Client: The target is a fibronectin type-III domain-containing protein from Marinifilum, possibly just one domain of it, and my binder is a nanobody.

Target sequence: MKNHWTIISKYMLLILMVCNFSSCDNDDTKELEVEIILNKVSYLEFYDSERYQFSWDVESEEHHDFKYSLLLGTTGDNLEVKAKNLEQKYYDVKELEVGTTYYWQVEVIHRGITKKSHISVYKVYDVNDNSLR

Starting nanobody: QVQLQESGGGLVQPGGSLRLSCAASGSISSIDIMGWYRQPPGKQREWVATIDKDGTTDYADSVKGRFAISRDNAKNTVYLQMNDLKPEDTAVYYCNALTRNDDSWGQGTQVTVSS

Predicted structure:
């Protein structure tokens, strides 16, 4: 009578301990429950400087102190970190090649858990080129 | 004022093929880059493939070797040949056209890969 109950109790404790360790420690594949909205890239021109503003919004049911990374590349399968640990939902890039197509994406980070947006496409046009007008 | 109309979606078994078409009309001379995106059920829209006006293509890793984008400039149409289809390819597929000033989207075509 005691042995049957004691055995079941020990088994249940061992199973719970293993499940807790495995469940708590190994769930790094979870993604944040956010929606990432990529805005149109803005070309900004001041007298002696030009920049391209990449901006985004994040929708989440709970308020969090998110960090962001901007990924940018010239092919859609090889994006590199252009800026990291951003607290603002934008980043200004000063040097992009005219006539080049860029692929870009935002990664949202909270407590080491991340989520990537879809990839968006932007082509850099020469603002002084009237041939497309 | 570019208008895009997708077609060619449907139901297909795993391992099957479909060919999507996207016909462009309106201010089509301003189109530079055309592409395909997809939105799986309950997920965000994701990029699939692009083709520029010189014919240079690019693909998402998940579709490389199975999908091929092509462009017929005479018909102002872009195609997506989808081979070796898998259940995870199930999505609404959207055509996109990029001009200097804006982008345009089609209304989407449903692709369902199911036994």
């Amino acid at each position: 009578m005691k042995n049957h109950w004691t055995i079941i109790s020990k088994y249940m404790l061992l199973i719970l301990m293993v499940c807790n360790f495995s469940s708590c420690d190994n769930d790094d594949t979870k993604e944040l429950e956010v929606e990432i909205i990529l805005n149109k890239v803005s070309y900004l021109e001041f007298y002696d400087s030009e920049r391209y503003q990449f901006s985004w919004d994040v929708e989440s049911e709970e308020h969090h102190d998110f960090k962001y990374s901007l990924l940018l590349g010239t092919t859609g399968d090889n994006l590199e970190v252009k800026a990291k640990n951003l607290e603002q939902k934008y980043y200004d890039v000063k040097e992009l090649e005219v006539g080049t197509t860029y692929y870009w994406q935002v990664e949202v980070i909270h407590r080491g858990i991340t989520k990537k947006s879809h990839i968006s496409v932007y082509k850099v046009y020469d603002v002084n080129d009237n041939s497309l007008r | 004022q570019v208008q895009l109309q997708e077609s060619g979606g449907g139901l297909v078994q795993p391992g099957g093929s479909l060919r999507l078409s996207c016909a462009a009309s309106g201010s089509i001379s301003s189109i530079d880059i055309m592409g395909w995106y997809r939105q799986p059920p309950g997920k965000q829209r994701e990029w699939v493939a692009t083709i520029d006006k010189d014919g240079t293509t690019d693909y998402a890793d998940s579709v490389k070797g199975r999908f091929a984008i092509s462009r017929d400039n005479a018909k102002n149409t872009v195609y997506l040949q989808m081979n070796d289809l898998k259940p995870e390819d199930t999505a609404v597929y959207y055509c996109n056209a990029l001009t200097r000033n804006d982008d345009s989207w089609g209304q989407g075509t449903q692709v369902t890969v199911s036994s």

Where does it sit?

Consultant: On target strands bearing Y103, V121 and K123, and on neighbouring loops that include G76, D77 and Y125. Numbering is sequential along each chain rather than by an antibody scheme. All structures and binding effects here are computed, not observed.

Client: Does I33R+T50S hurt binding?

Consultant: Yes, it is predicted to hurt badly. Binder I33, in CDR1, rests against target T101 and K123, while binder T50, in CDR2, hydrogen-bonds to target Y103. The variant has no reliable pose. Arginine may be repelled by K123, and serine keeps the hydroxyl but loses a methyl group; either could matter.

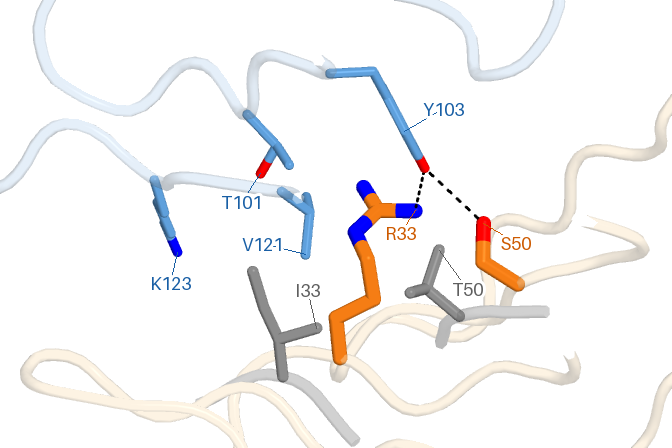
I33R+T50S near target T101, Y103, V121 and K123, with old side chains gray, new ones orange and target residues blue. Each close-up shows one of several predicted models, with close polar atoms joined by dashes; the text follows the consensus of the predictions, so the two can differ.

Client: Is the interaction likely to be reinforced by D32Q+L98F+R100I?

Consultant: No, it is likely undermined. Binder D32 forms a salt bridge with target K123. In CDR3, L98 lies against target V121, and R100 leans on target Y125 and hydrogen-bonds to the backbone of D126 and D129. The mutations remove both charges and add bulk at 98, but without a trustworthy pose I cannot apportion blame.

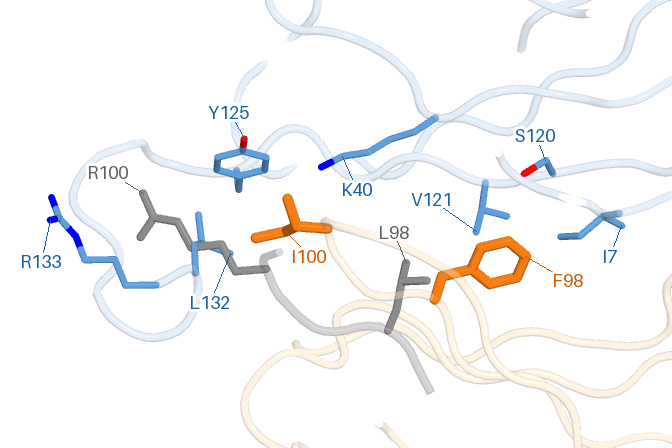
R100I and L98F near target V121, Y125, L132 and R133.

Client: Does D58S+R100Q bind less or more avidly than the running best?

Consultant: Less avidly, by prediction. In CDR2, S58 keeps the hydrogen bond to the backbone of target G76 but gives up the packing on T75. Q100 still meets target Y125, and its backbone bonds to K40, but the bonds to D126 and D129 disappear. Binder I33 also leaves target K123. These losses apparently outweigh removing like charges near target D77 and R133.

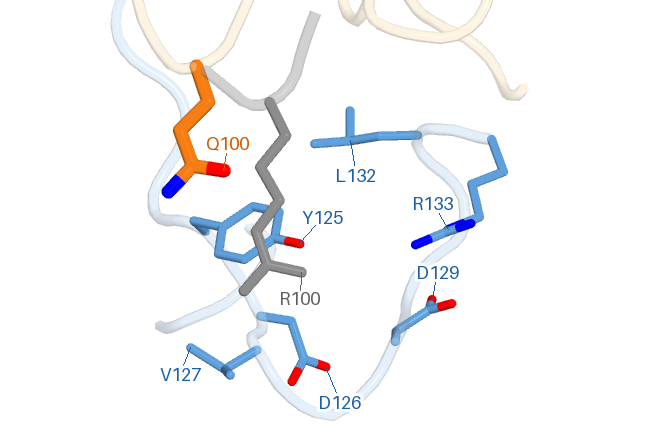
R100Q near target Y125, D126, D129 and R133.

Client: How do you rate R100W+D102N for binding?

Consultant: Harmful, most likely. Tryptophan cannot reproduce arginine's bonds to the backbone of target D126 and D129, and asparagine removes a CDR3 charge that only grazes target K40. The model cannot place this variant with confidence, so the cause stays open.

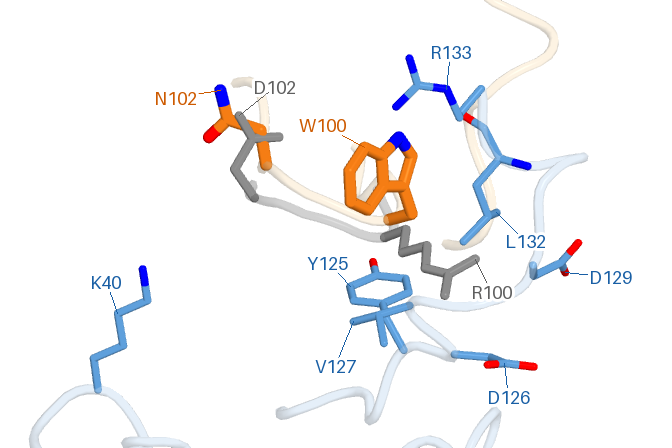
R100W+D102N near target K40, Y125, D126 and D129.

Client: Does T50L+D58A+R100P hurt binding?

Consultant: Yes, severely in the prediction, and no dependable pose emerges. The side chains that hydrogen-bond to target Y103, G76, D126 and D129 all become nonpolar. Proline also restricts the backbone, which might distort CDR3.

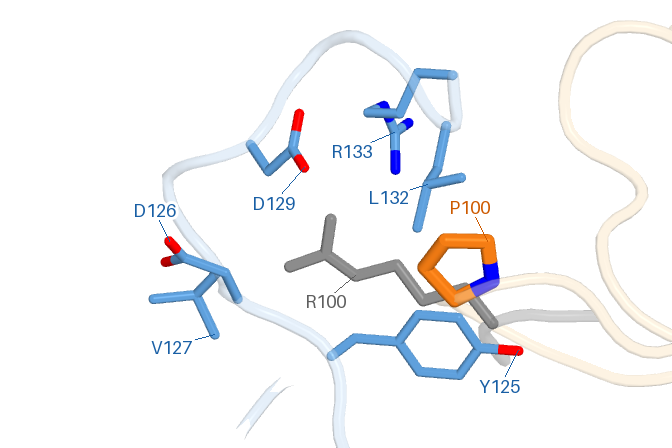
R100P near target Y125, D126, D129 and R133.

Client: Would D32Y+Y59F reinforce the interaction?

Consultant: No, it is expected to undermine it greatly. Tyrosine replaces the acid paired with target K123 by a bulky neutral ring. Binder Y59 hardly reaches target D77 and loses only a hydroxyl, so I suspect position 32, though there is no convincing pose to confirm it.

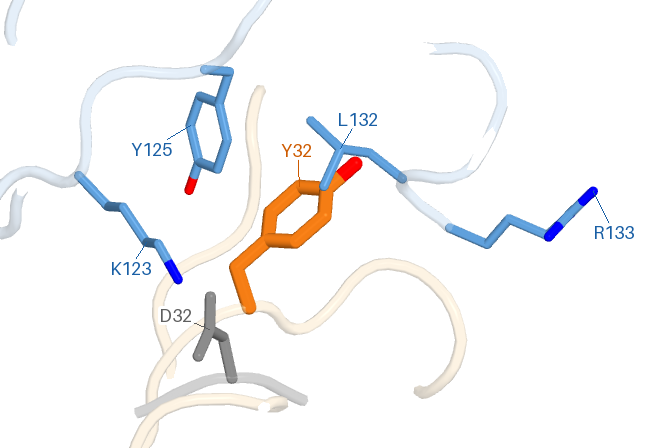
D32Y near target K123, Y125, L132 and R133.

Client: Is T50N+T99A a less or more avid binder than the running best?

Consultant: Less avid, as modelled. N50 retains the hydrogen bond to target Y103 and packs against it too, but binder D58 slips off target T75, and A99 loses threonine's faint contact with target Y125. Such small changes don't clearly explain the decline.

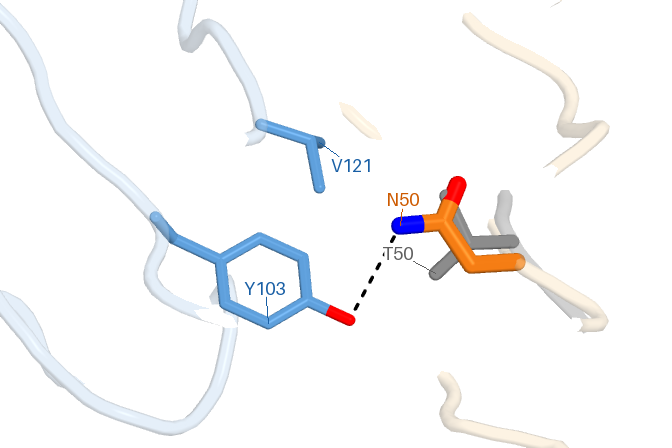
T50N near target Y103 and V121.

Client: What is your rating of S30P+L98I?

Consultant: Beneficial, most likely, and it becomes the running best. I98 sits on target V121 just as leucine does, and position 30 has no lasting target contact either way. The gains lie elsewhere: binder D32 packs against target Y125, and framework Q44 bonds to the backbone of target K116. Proline and the β-branched isoleucine may steady their loops, but neither can be credited alone.

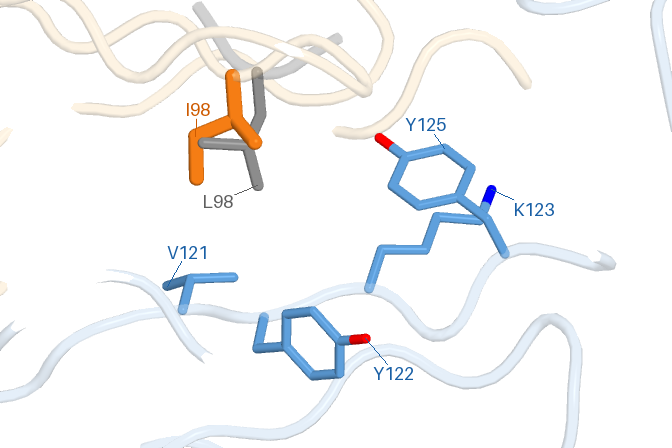
L98I near target V121, Y122, K123 and Y125.

Client: Does D32T+K53L hurt binding?

Consultant: No, it is predicted to help, so both mutations carry forward. T32 gives up the salt bridge with target K123, keeps aspartate's contacts with Y125, including a hydrogen bond, and adds packing on L132. Binder D52 takes over the bridge, while binder P30 and R100 also meet L132. Position 53 makes no steady contact, though removing its positive charge might ease the approach to K123.

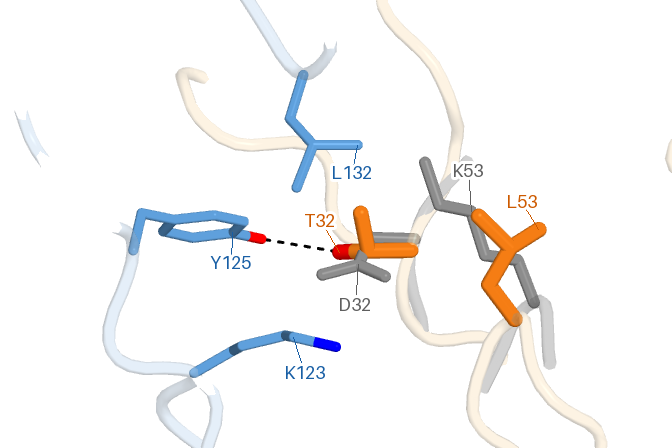
D32T+K53L near target K123, Y125 and L132.

Client: Is T32D+D58S+R100Y likely to reinforce the interaction?

Consultant: No, it likely undermines it. D32 regains target K123 but no longer packs on Y125 or L132, and S58 again loses target T75. Y100 keeps the packing on target Y125, L132 and R133, trading bonds to D126 and D129 for bonds to Y125 and R133. Binder P30, Q44 and D52 also lose contacts. Both D58S variants fare worse, which casts suspicion on it without isolating it.

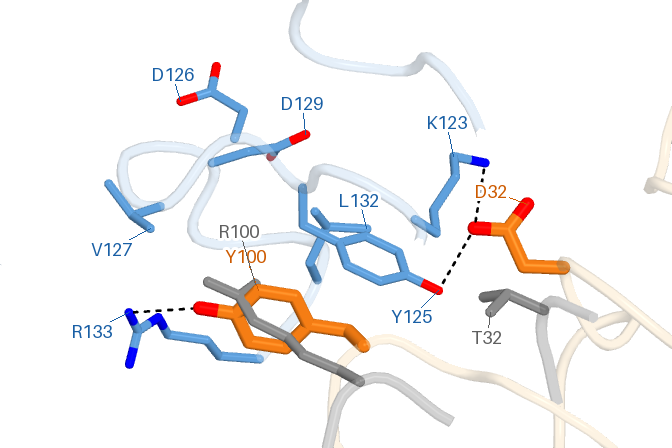
R100Y and T32D near target K123, Y125, L132 and R133.

Client: Does T32D+T99E+D103H bind less or more avidly than the running best?

Consultant: More avidly, the model predicts, making it the new running best. D32 retakes the bridge to target K123 from binder D52. E99 loses a backbone bond to target Y125, but binder H103, where aspartate has no steady contact, bonds to the backbone of target V121. Binder N101 now packs on target Y122 and bonds to the backbone of K123, and binder D102 pairs with target K40. This wider CDR3 grip plausibly outweighs losing the contacts of binder P30 with target L132 and binder R100 with target D126.

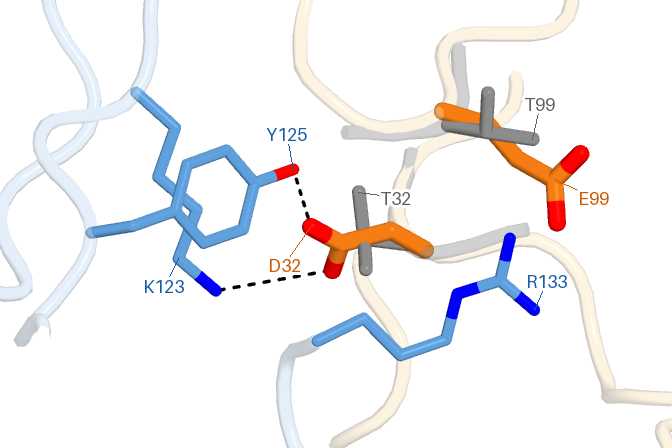
T32D and T99E near target K123, Y125 and R133, with the old binder laid onto the new pose.

Client: How would you rate I33W+D58Y?

Consultant: Very harmful, most likely. Binder I33 fits against target K123, and D58 packs on target T75 and Y103 while bonding to the backbone of G76. Large rings may simply not fit there, although the variant's placement is too uncertain to tell.

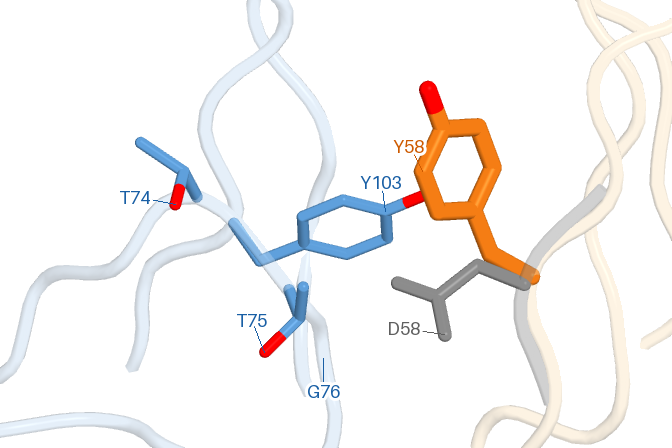
D58Y near target T74, T75, G76 and Y103, with the variant laid onto the earlier design's pose.

Client: Does I98V+E99I hurt binding?

Consultant: No, predicted binding is essentially unchanged, and the running best stays. The shorter V98 only brushes target V121, and I99 loses a marginal contact with target Y125. Binder D32 loses its bridge to target K123, and I33 its packing there. Framework Y37 and Q44 gain packing on target H118 and K115, respectively, perhaps compensating.

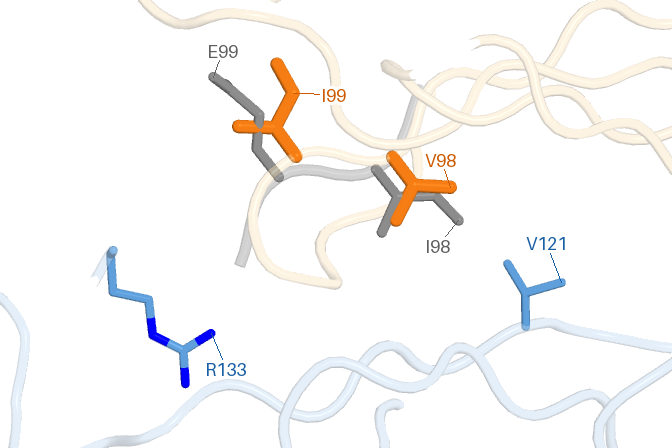
I98V+E99I near target V121 and R133.

Client: Should Y59R+R100W reinforce the interaction?

Consultant: No, it is likely left as is, so neither mutation is kept. R59, like tyrosine, scarcely meets target D77. Binder R100 is by now only loosely engaged, whereas W100 packs on target Y125 and L132 and bonds through its backbone to Y125. Those added contacts bring no net gain, for reasons that are unclear.

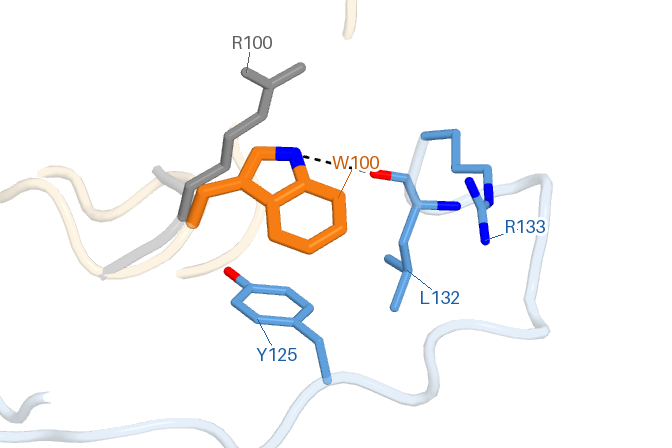
R100W near target Y125, L132 and R133.

Client: Is S29N+D54S+R100F less or more avid than the running best?

Consultant: More avid in the prediction, and it takes over as the running best. F100 replaces the loosely held arginine, packing on target Y125 and L132 with a backbone bond to Y125. A neutral ring plausibly suits that hydrophobic patch beside the positive R133. Yet tryptophan makes the same contacts without a gain, so N29 and S54 may contribute, despite neither holding a target contact.

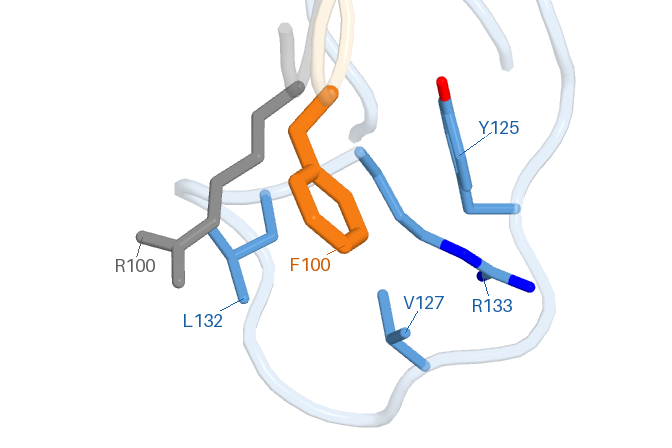
R100F near target Y125, V127, L132 and R133.

Client: What is your rating of I33S+N101L?

Consultant: Very harmful, most likely, with no credible pose. Serine offers little of isoleucine's surface to target K123. Binder N101 packs on target Y122 and bonds to the backbone of K123, and leucine has no amide for such a bond. Either loss could be responsible.

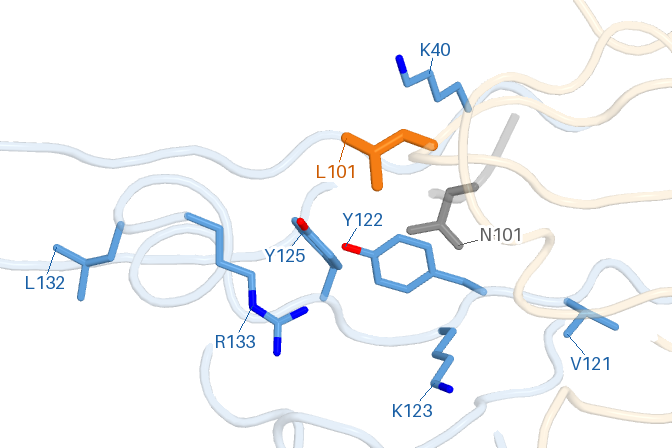
N101L near target K40, V121, Y122 and K123.

Client: Which design is best overall?

Consultant: The one carrying S29N+S30P+K53L+D54S+L98I+T99E+R100F+D103H, with position 32 back at aspartate. It is predicted to bind far better than the start, with a confidently modelled interface.

Final nanobody: QVQLQESGGGLVQPGGSLRLSCAASGSINPIDIMGWYRQPPGKQREWVATIDLSGTTDYADSVKGRFAISRDNAKNTVYLQMNDLKPEDTAVYYCNAIEFNDHSWGQGTQVTVSS

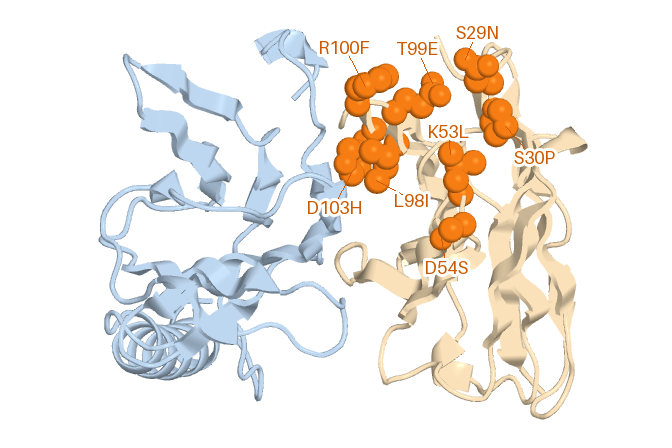
The whole final complex, target pale blue and binder pale orange, with side chains that differ from the start as orange spheres.

Client: So what does this target want from a binder?

Consultant: The predictions favor a CDR3 that follows the target's strand: aliphatic I98 on V121, N101 and H103 bonding to target backbone, acidic D102 against K40, and aromatic F100 on Y125 and L132. In CDR1, they favor a small polar residue at 32, aspartate or threonine, and I33 against target K123.

Across the site, they favor keeping binder T50 and D58 against target Y103, with D58 also bonding to G76. The framework contributes too: W47 covers target G76, Y103 and I119, K64 pairs with D77, and Y37 and Q44 bond to target backbone.

They argue against replacing binder I33, T50 or D58, putting a large ring at 32, or making N101 hydrophobic. Each of those changes comes with other mutations, so these cautions remain inferences.